Student: A tryptophan lies in the site on this target, an LCCL domain-containing protein from a Leptospiraceae bacterium. How does the minibinder meet it?

The target sequence: MQRIPRTVGVSLAMALSLTFFLSGCGPEPIDVTCNQSVEDLQATQKSQENLYVVRCPANCSDGSLWGTDVYTTDSSICTAARHAGLMGQEGGEAEIEILPGRKSYEGSMRNGVRTGDWPEYKSSFTVR

The starting binder: NPAPAGGNATQAERDAQYIAKIPELVEKVRSAQAQGTEVGRRLAQLHWDKLKEMREQFKEDPVLVAALDRAIAESKPQ

Modelled complex:
Amino acid sequence: MQRIPRTVGVSLAMALSLTFFLSGCGPEPIDVTCNQSVEDLQATQKSQENLYVVRCPANCSDGSLWGTDVYTTDSSICTAARHAGLMGQEGGEAEIEILPGRKSYEGSMRNGVRTGDWPEYKSSFTVR
Amino acid sequence: NPAPAGGNATQAERDAQYIAKIPELVEKVRSAQAQGTEVGRRLAQLHWDKLKEMREQFKEDPVLVAALDRAIAESKPQ
Repeated sequence: MQRIPRTVGVSLAMALSLTFFLSGCGPEPIDVTCNQSVEDLQATQKSQENLYVVRCPANCSDGSLWGTDVYTTDSSICTAARHAGLMGQEGGEAEIEILPGRKSYEGSMRNGVRTGDWPEYKSSFTVR
Repeated sequence: NPAPAGGNATQAERDAQYIAKIPELVEKVRSAQAQGTEVGRRLAQLHWDKLKEMREQFKEDPVLVAALDRAIAESKPQ
């Protein structure tokens, strides 16, 4: 039984953590509707970020969505979270990261959600 | 598992997928205008501009151009 407790390592890191007391509070979640896209969300925000945390209501599976894993920014946020398997019918929180546009997006059927193909689009996002 | 039948969808299947976005954008324009707020007017303009961007992107597709021209004319915000 040679388990070294991780708590000891954490203690040492805390002793030297003068450099890094993070922080780490992510952005406060934004309540969104089932069909709201990243572009809709951005239009309501005073500043533009590359990262958003959103809170999705239940049963968001009918919004329009283009792509797989990486989606066009006019795709529905909460439907993307369902497609990606990050939340079930209950909804919940998801993290949205803005990415560069792609020359194409391939649709798929995942987790009971169908997405469409799209050609080139100016901006993308992923969920996690 | 093989790609779905029509994994590269035919033009008619792609047109059907792309056309489905048009009534959603039109409804977003109308709903945003109905709010009667500055945010609502900004959102209405955003969605109407998406219809125009879509029209330019698909300008070589007469089925989409016809549907988009109707939607752009019918949904113009204040």

Tutor: The structures and the direction of each change in binding are computed, and no measurement confirms them. That tryptophan is Trp118, in a target loop, and the binder surrounds it with Tyr18 and Lys21 from its first helix and Met54 and Phe58 from its second.

Student: What does Lys21Gln do?

Tutor: It is expected to hurt badly. Lys21 lies against the target's Trp66 and Trp118 and forms a salt bridge with Asp74. Glutamine is shorter and uncharged, so it probably cannot do both jobs, and the variant has no reliable predicted placement.

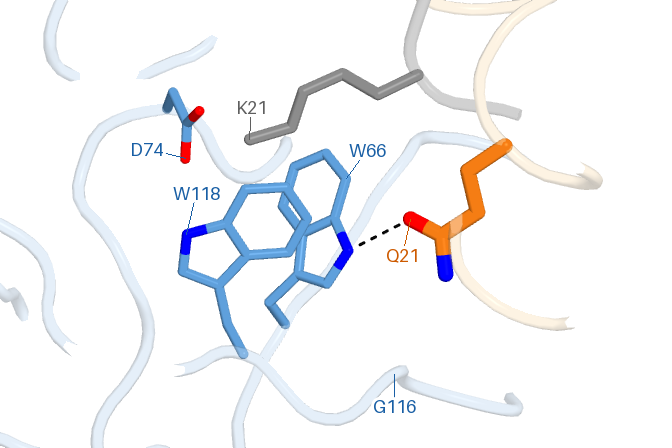
Lys21Gln, with the old side chain in gray, the new one in orange, and target residues Trp66, Asp74 and Trp118 in blue. These views use one predicted model apiece and draw its polar contacts as dashes; the text goes by what most predictions agree on, which may be fewer bonds.

Student: And Val39Glu, in the second helix?

Tutor: This variant outperforms the start in silico and becomes the baseline. Valine only grazes the target's Thr44, and glutamate only grazes Ala43, while binder His47 loses a hydrogen bond to target Asp40. These contacts don't explain the gain.

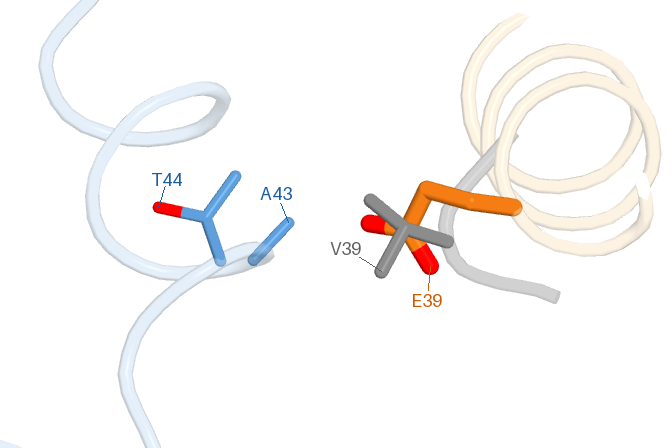
Val39Glu beside target Ala43 and Thr44.

Student: What about Tyr18Arg?

Tutor: It is expected to help greatly, and it joins the baseline. Tyrosine rests on the target's Trp118 and Pro119; arginine lies against both Trp66 and Trp118 and hydrogen-bonds to the Asp117 backbone. Its flat, positive end suits aromatic rings and donates hydrogen bonds, which may explain the gain. Binder Arg14, Gln17 and Lys28 also gain contacts with target Asp117, Trp66 and Asn35, respectively.

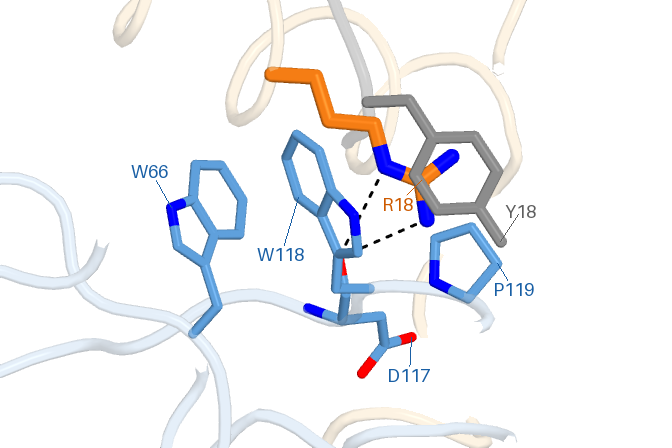
Tyr18Arg with target Trp66, Asp117, Trp118 and Pro119.

Student: How does Glu24Ser fare, further along the first helix?

Tutor: It underperforms the baseline by a wide margin in silico. Glutamate hydrogen-bonds to both the backbone and side chain of target Ser64. Serine, presumably too short, makes no lasting contact, and binder Gln17 and Arg18 come away from target Trp66.

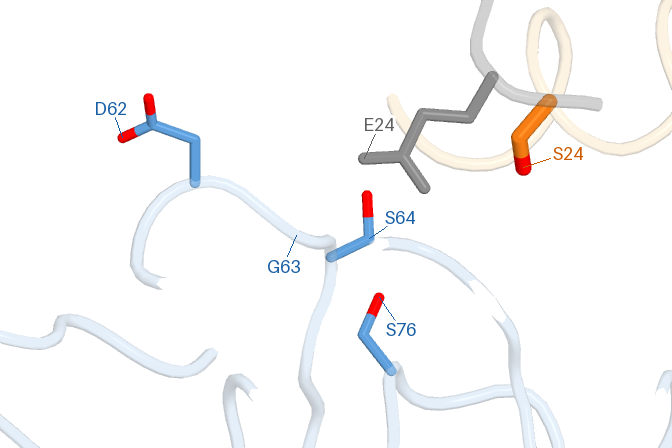
Glu24Ser near target Gly63, Ser64 and Ser76.

Student: And Phe58Tyr?

Tutor: That replacement is expected to hurt severely. Phenylalanine sits against the target's Trp118 and Pro119, whereas the tyrosine variant cannot be placed with confidence. This nonpolar contact may have no room or partner for a hydroxyl.

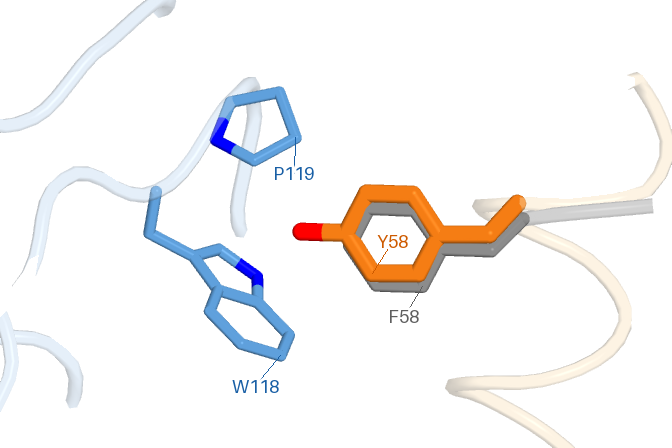
Phe58Tyr beside target Trp118 and Pro119.

Student: What happens with Pro4Ala, in the binder's opening loop?

Tutor: It comes out about level in silico, so the baseline stays. Proline has no stable contact with the target, and alanine merely brushes its Arg114.

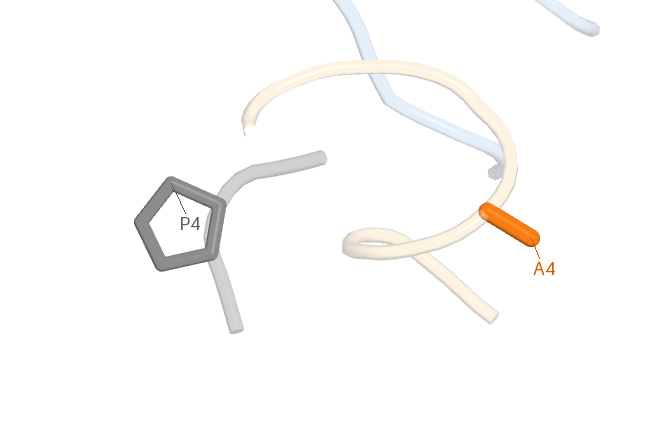
Pro4Ala, with the old binder laid onto the new pose and no target residue near enough to draw.

Student: And Arg14Thr + Lys21Glu?

Tutor: The pair underperforms heavily in silico. In the baseline, Arg14 rests on target Asp117 and Lys21 pairs with target Asp74; the variant has no dependable pose. Glutamate would probably repel Asp74, though the two replacements can't be judged separately.

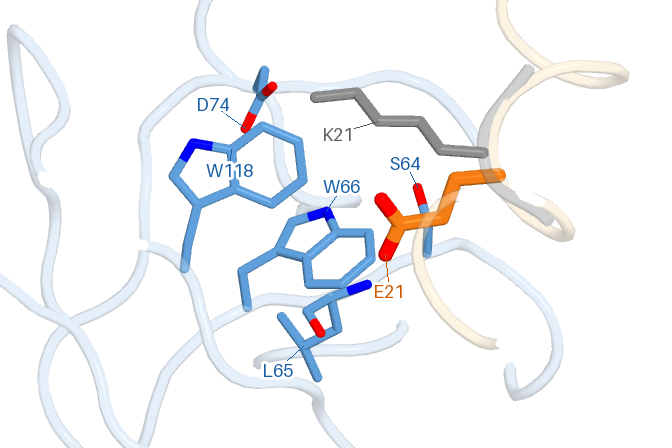
Lys21Glu, laid onto the earlier design's pose, with target Ser64, Trp66, Asp74 and Trp118.

Student: What does Asp15Asn do in the first helix?

Tutor: It is expected to hurt a great deal. Neither residue holds a contact with the target, yet binder Gln17 and Arg18 lose target Trp66, and Arg18 loses its bond to the Asp117 backbone. Perhaps the aspartate's charge helps position Arg18, but that is an inference.

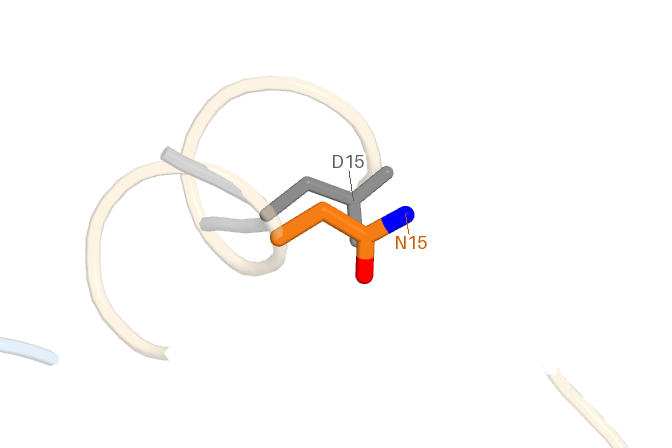
Asp15Asn, with no target residue near enough to draw.

Student: How about Glu24Asp + Phe58Val?

Tutor: In silico, this variant greatly underperforms, with no trustworthy placement. Both side chains get shorter, so aspartate may fall short of target Ser64, and valine may cover less of Trp118 and Pro119. Either or both could be responsible.

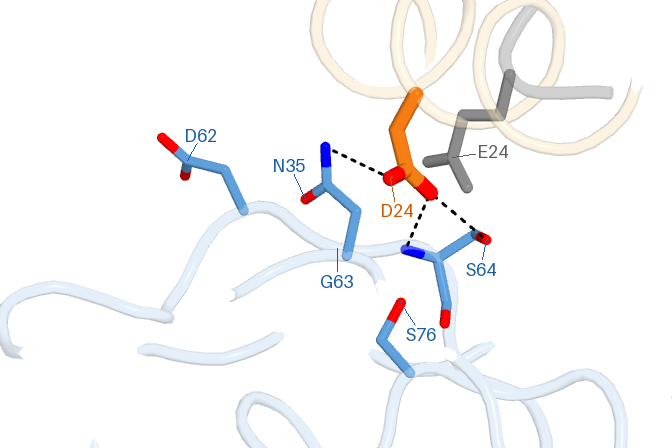
Glu24Asp near target Asn35, Ser64 and Ser76.

Student: And Gln17Asp?

Tutor: It is expected to hurt markedly. Glutamine, on the first helix, leans on target Trp66. Aspartate instead hydrogen-bonds to the target's Asp117 backbone, while binder Arg18 loses both its own bond there and its contact with Trp66. The new bond seems to cost a better arrangement.

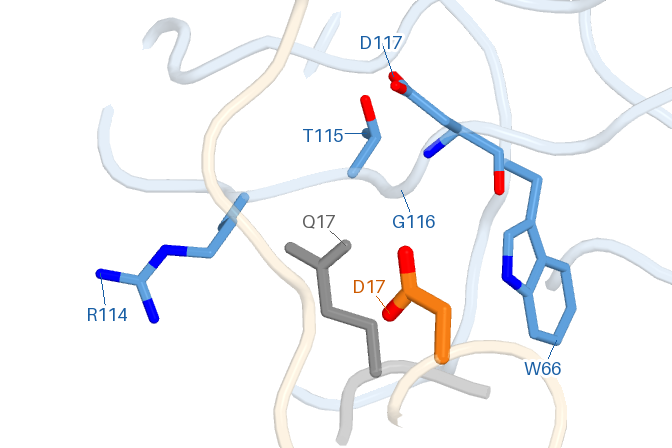
Gln17Asp with target Trp66, Gly116 and Asp117.

Student: What comes of Lys28Leu + Glu53Gln?

Tutor: Together they underperform badly in silico. Lys28, on the first helix, forms a salt bridge with target Asp40 and bonds to the Asn35 backbone; Glu53, on the second, pairs with target Lys122. Neutral replacements cannot make those salt bridges, and no convincing pose emerges. Which loss matters more is unresolved.

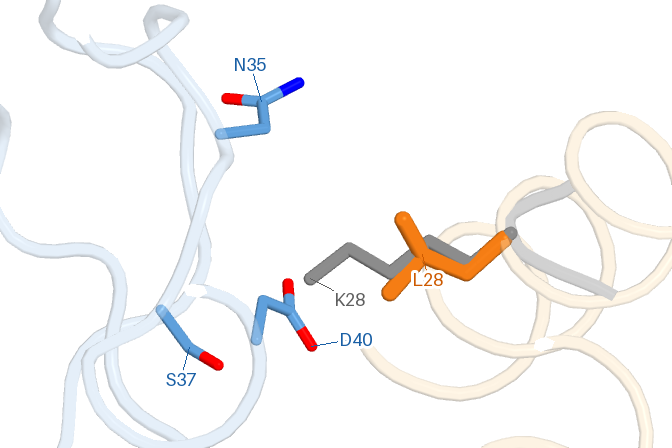
Lys28Leu, laid onto the earlier design's pose, with target Asn35, Ser37 and Asp40.

Student: And Glu24Pro?

Tutor: Proline here is expected to hurt sharply. The hydrogen bonds to target Ser64 vanish, and proline may also distort the helix. Binder Arg18 picks up target Pro119, but it and Gln17 lose Trp66, and binder Arg14 leaves target Asp117.

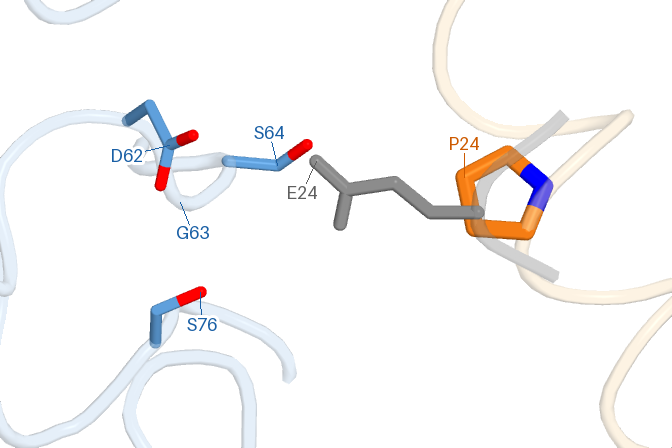
Glu24Pro near target Gly63, Ser64 and Ser76.

Student: What about Gln57Leu, in the second helix?

Tutor: It underperforms by a long way in silico. Glutamine hydrogen-bonds to the target's Trp118 and the backbone of Glu120. Leucine nestles against Trp118 and Pro119, but nonpolar contact apparently cannot make up for those bonds.

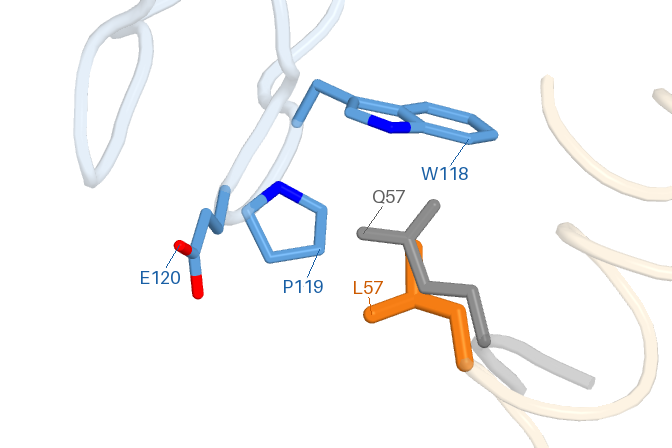
Gln57Leu with target Trp118, Pro119 and Glu120.

Student: How does Glu24Arg do?

Tutor: It is expected to hurt greatly. Arginine still bonds to the side chain of target Ser64, but trades that residue's backbone for the backbone of Asp62. Binder Gln17 and Arg18 lose target Trp66, and the bond to Asp117 passes from Arg18 to Gln17. A long hydrogen-bond donor in place of an acceptor may shift how the helix sits.

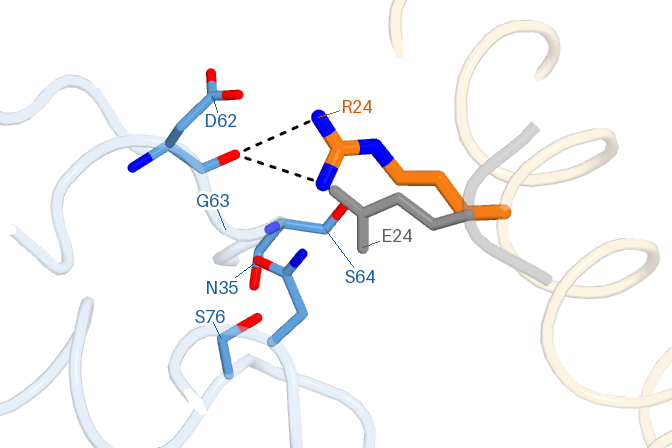
Glu24Arg near target Asp62, Gly63 and Ser64.

Student: And Pro4Gly + Lys21Tyr?

Tutor: This variant outperforms the baseline in silico, and both replacements carry forward. Tyrosine keeps lysine's contacts with target Ser64, Trp66 and Trp118, and exchanges the salt bridge for hydrogen bonds to the side chain and backbone of Asp74. Binder Lys50 leaves the target's Glu39 and Asp40 for its Asp74 and Tyr121. Glycine, like proline, has no lasting target contact, so tyrosine is the likelier cause, although no variant isolates it.

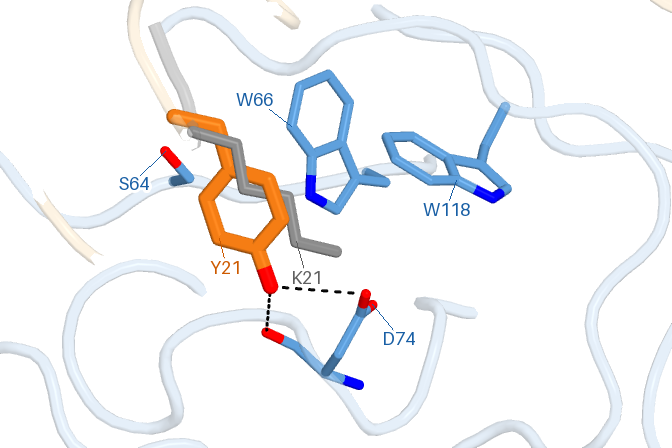
Lys21Tyr with target Ser64, Trp66, Asp74 and Trp118.

Student: What about Gly7Tyr + Tyr21Leu?

Tutor: The combination is expected to hurt badly. Gly7, in the binder's loop, only skims target Glu106 and Asp117, while tyrosine there rests on Gly107 and Ser108, with a backbone hydrogen bond to Gly107. Leu21 keeps both target tryptophans but loses Ser64 and Asp74, and binder Gln17 and Arg18 slip off Trp66. The missing polar tip at position 21 is a plausible cause, but the loop replacement may contribute.

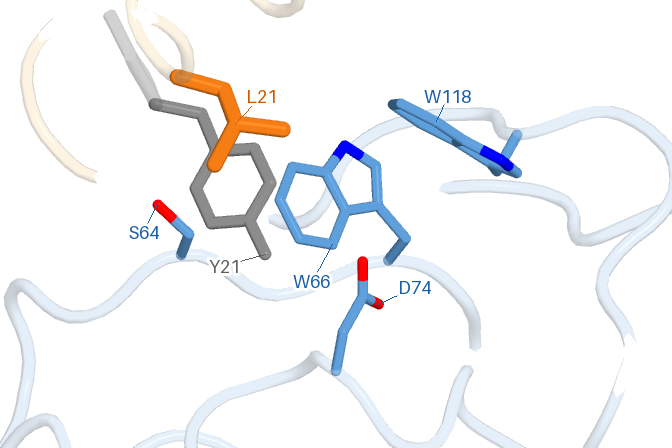
Tyr21Leu with target Ser64, Trp66, Asp74 and Trp118.

Student: Which design comes out best overall?

Tutor: The one carrying Pro4Gly + Tyr18Arg + Lys21Tyr + Val39Glu. It far outperforms the start in silico, and its interface is predicted with confidence.

Its sequence: NPAGAGGNATQAERDAQRIAYIPELVEKVRSAQAQGTEEGRRLAQLHWDKLKEMREQFKEDPVLVAALDRAIAESKPQ

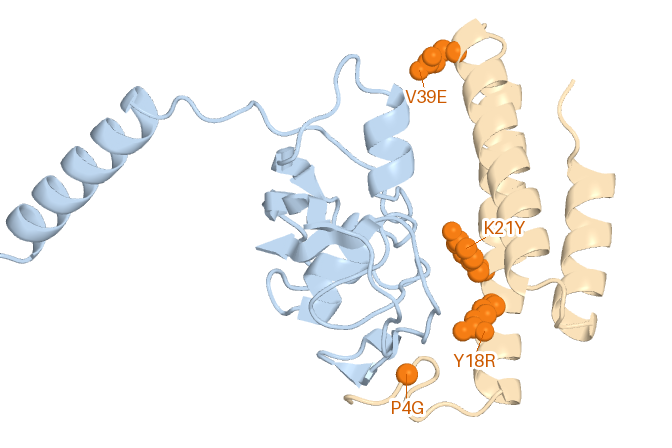
The whole final complex, with the target in pale blue, the binder in pale orange, and the side chains that differ from the start as orange spheres.

Student: So what does this target want from a binder?

Tutor: The predictions favor covering the target's Trp66 and Trp118 with side chains that also satisfy nearby polar groups. On the binder's first helix, that means glutamine at 17, arginine at 18, and at 21 a residue that spans both rings and reaches target Asp74, as tyrosine and lysine do. Glutamate at 24 holds target Ser64, and lysine at 28 pairs with target Asp40, though its own contribution isn't isolated. On the second helix, they favor phenylalanine at 58 and hydrogen-bonding glutamine at 57, with Met54 also on target Trp118 and Lys50 on target Asp74.

They disfavor glutamine at 21, aspartate at 17, serine, proline or arginine at 24, leucine at 57 and tyrosine at 58. They also favor the binder's Asp15 and Glu39, which hardly meet the target, so a residue with little contact should not be assumed free to change.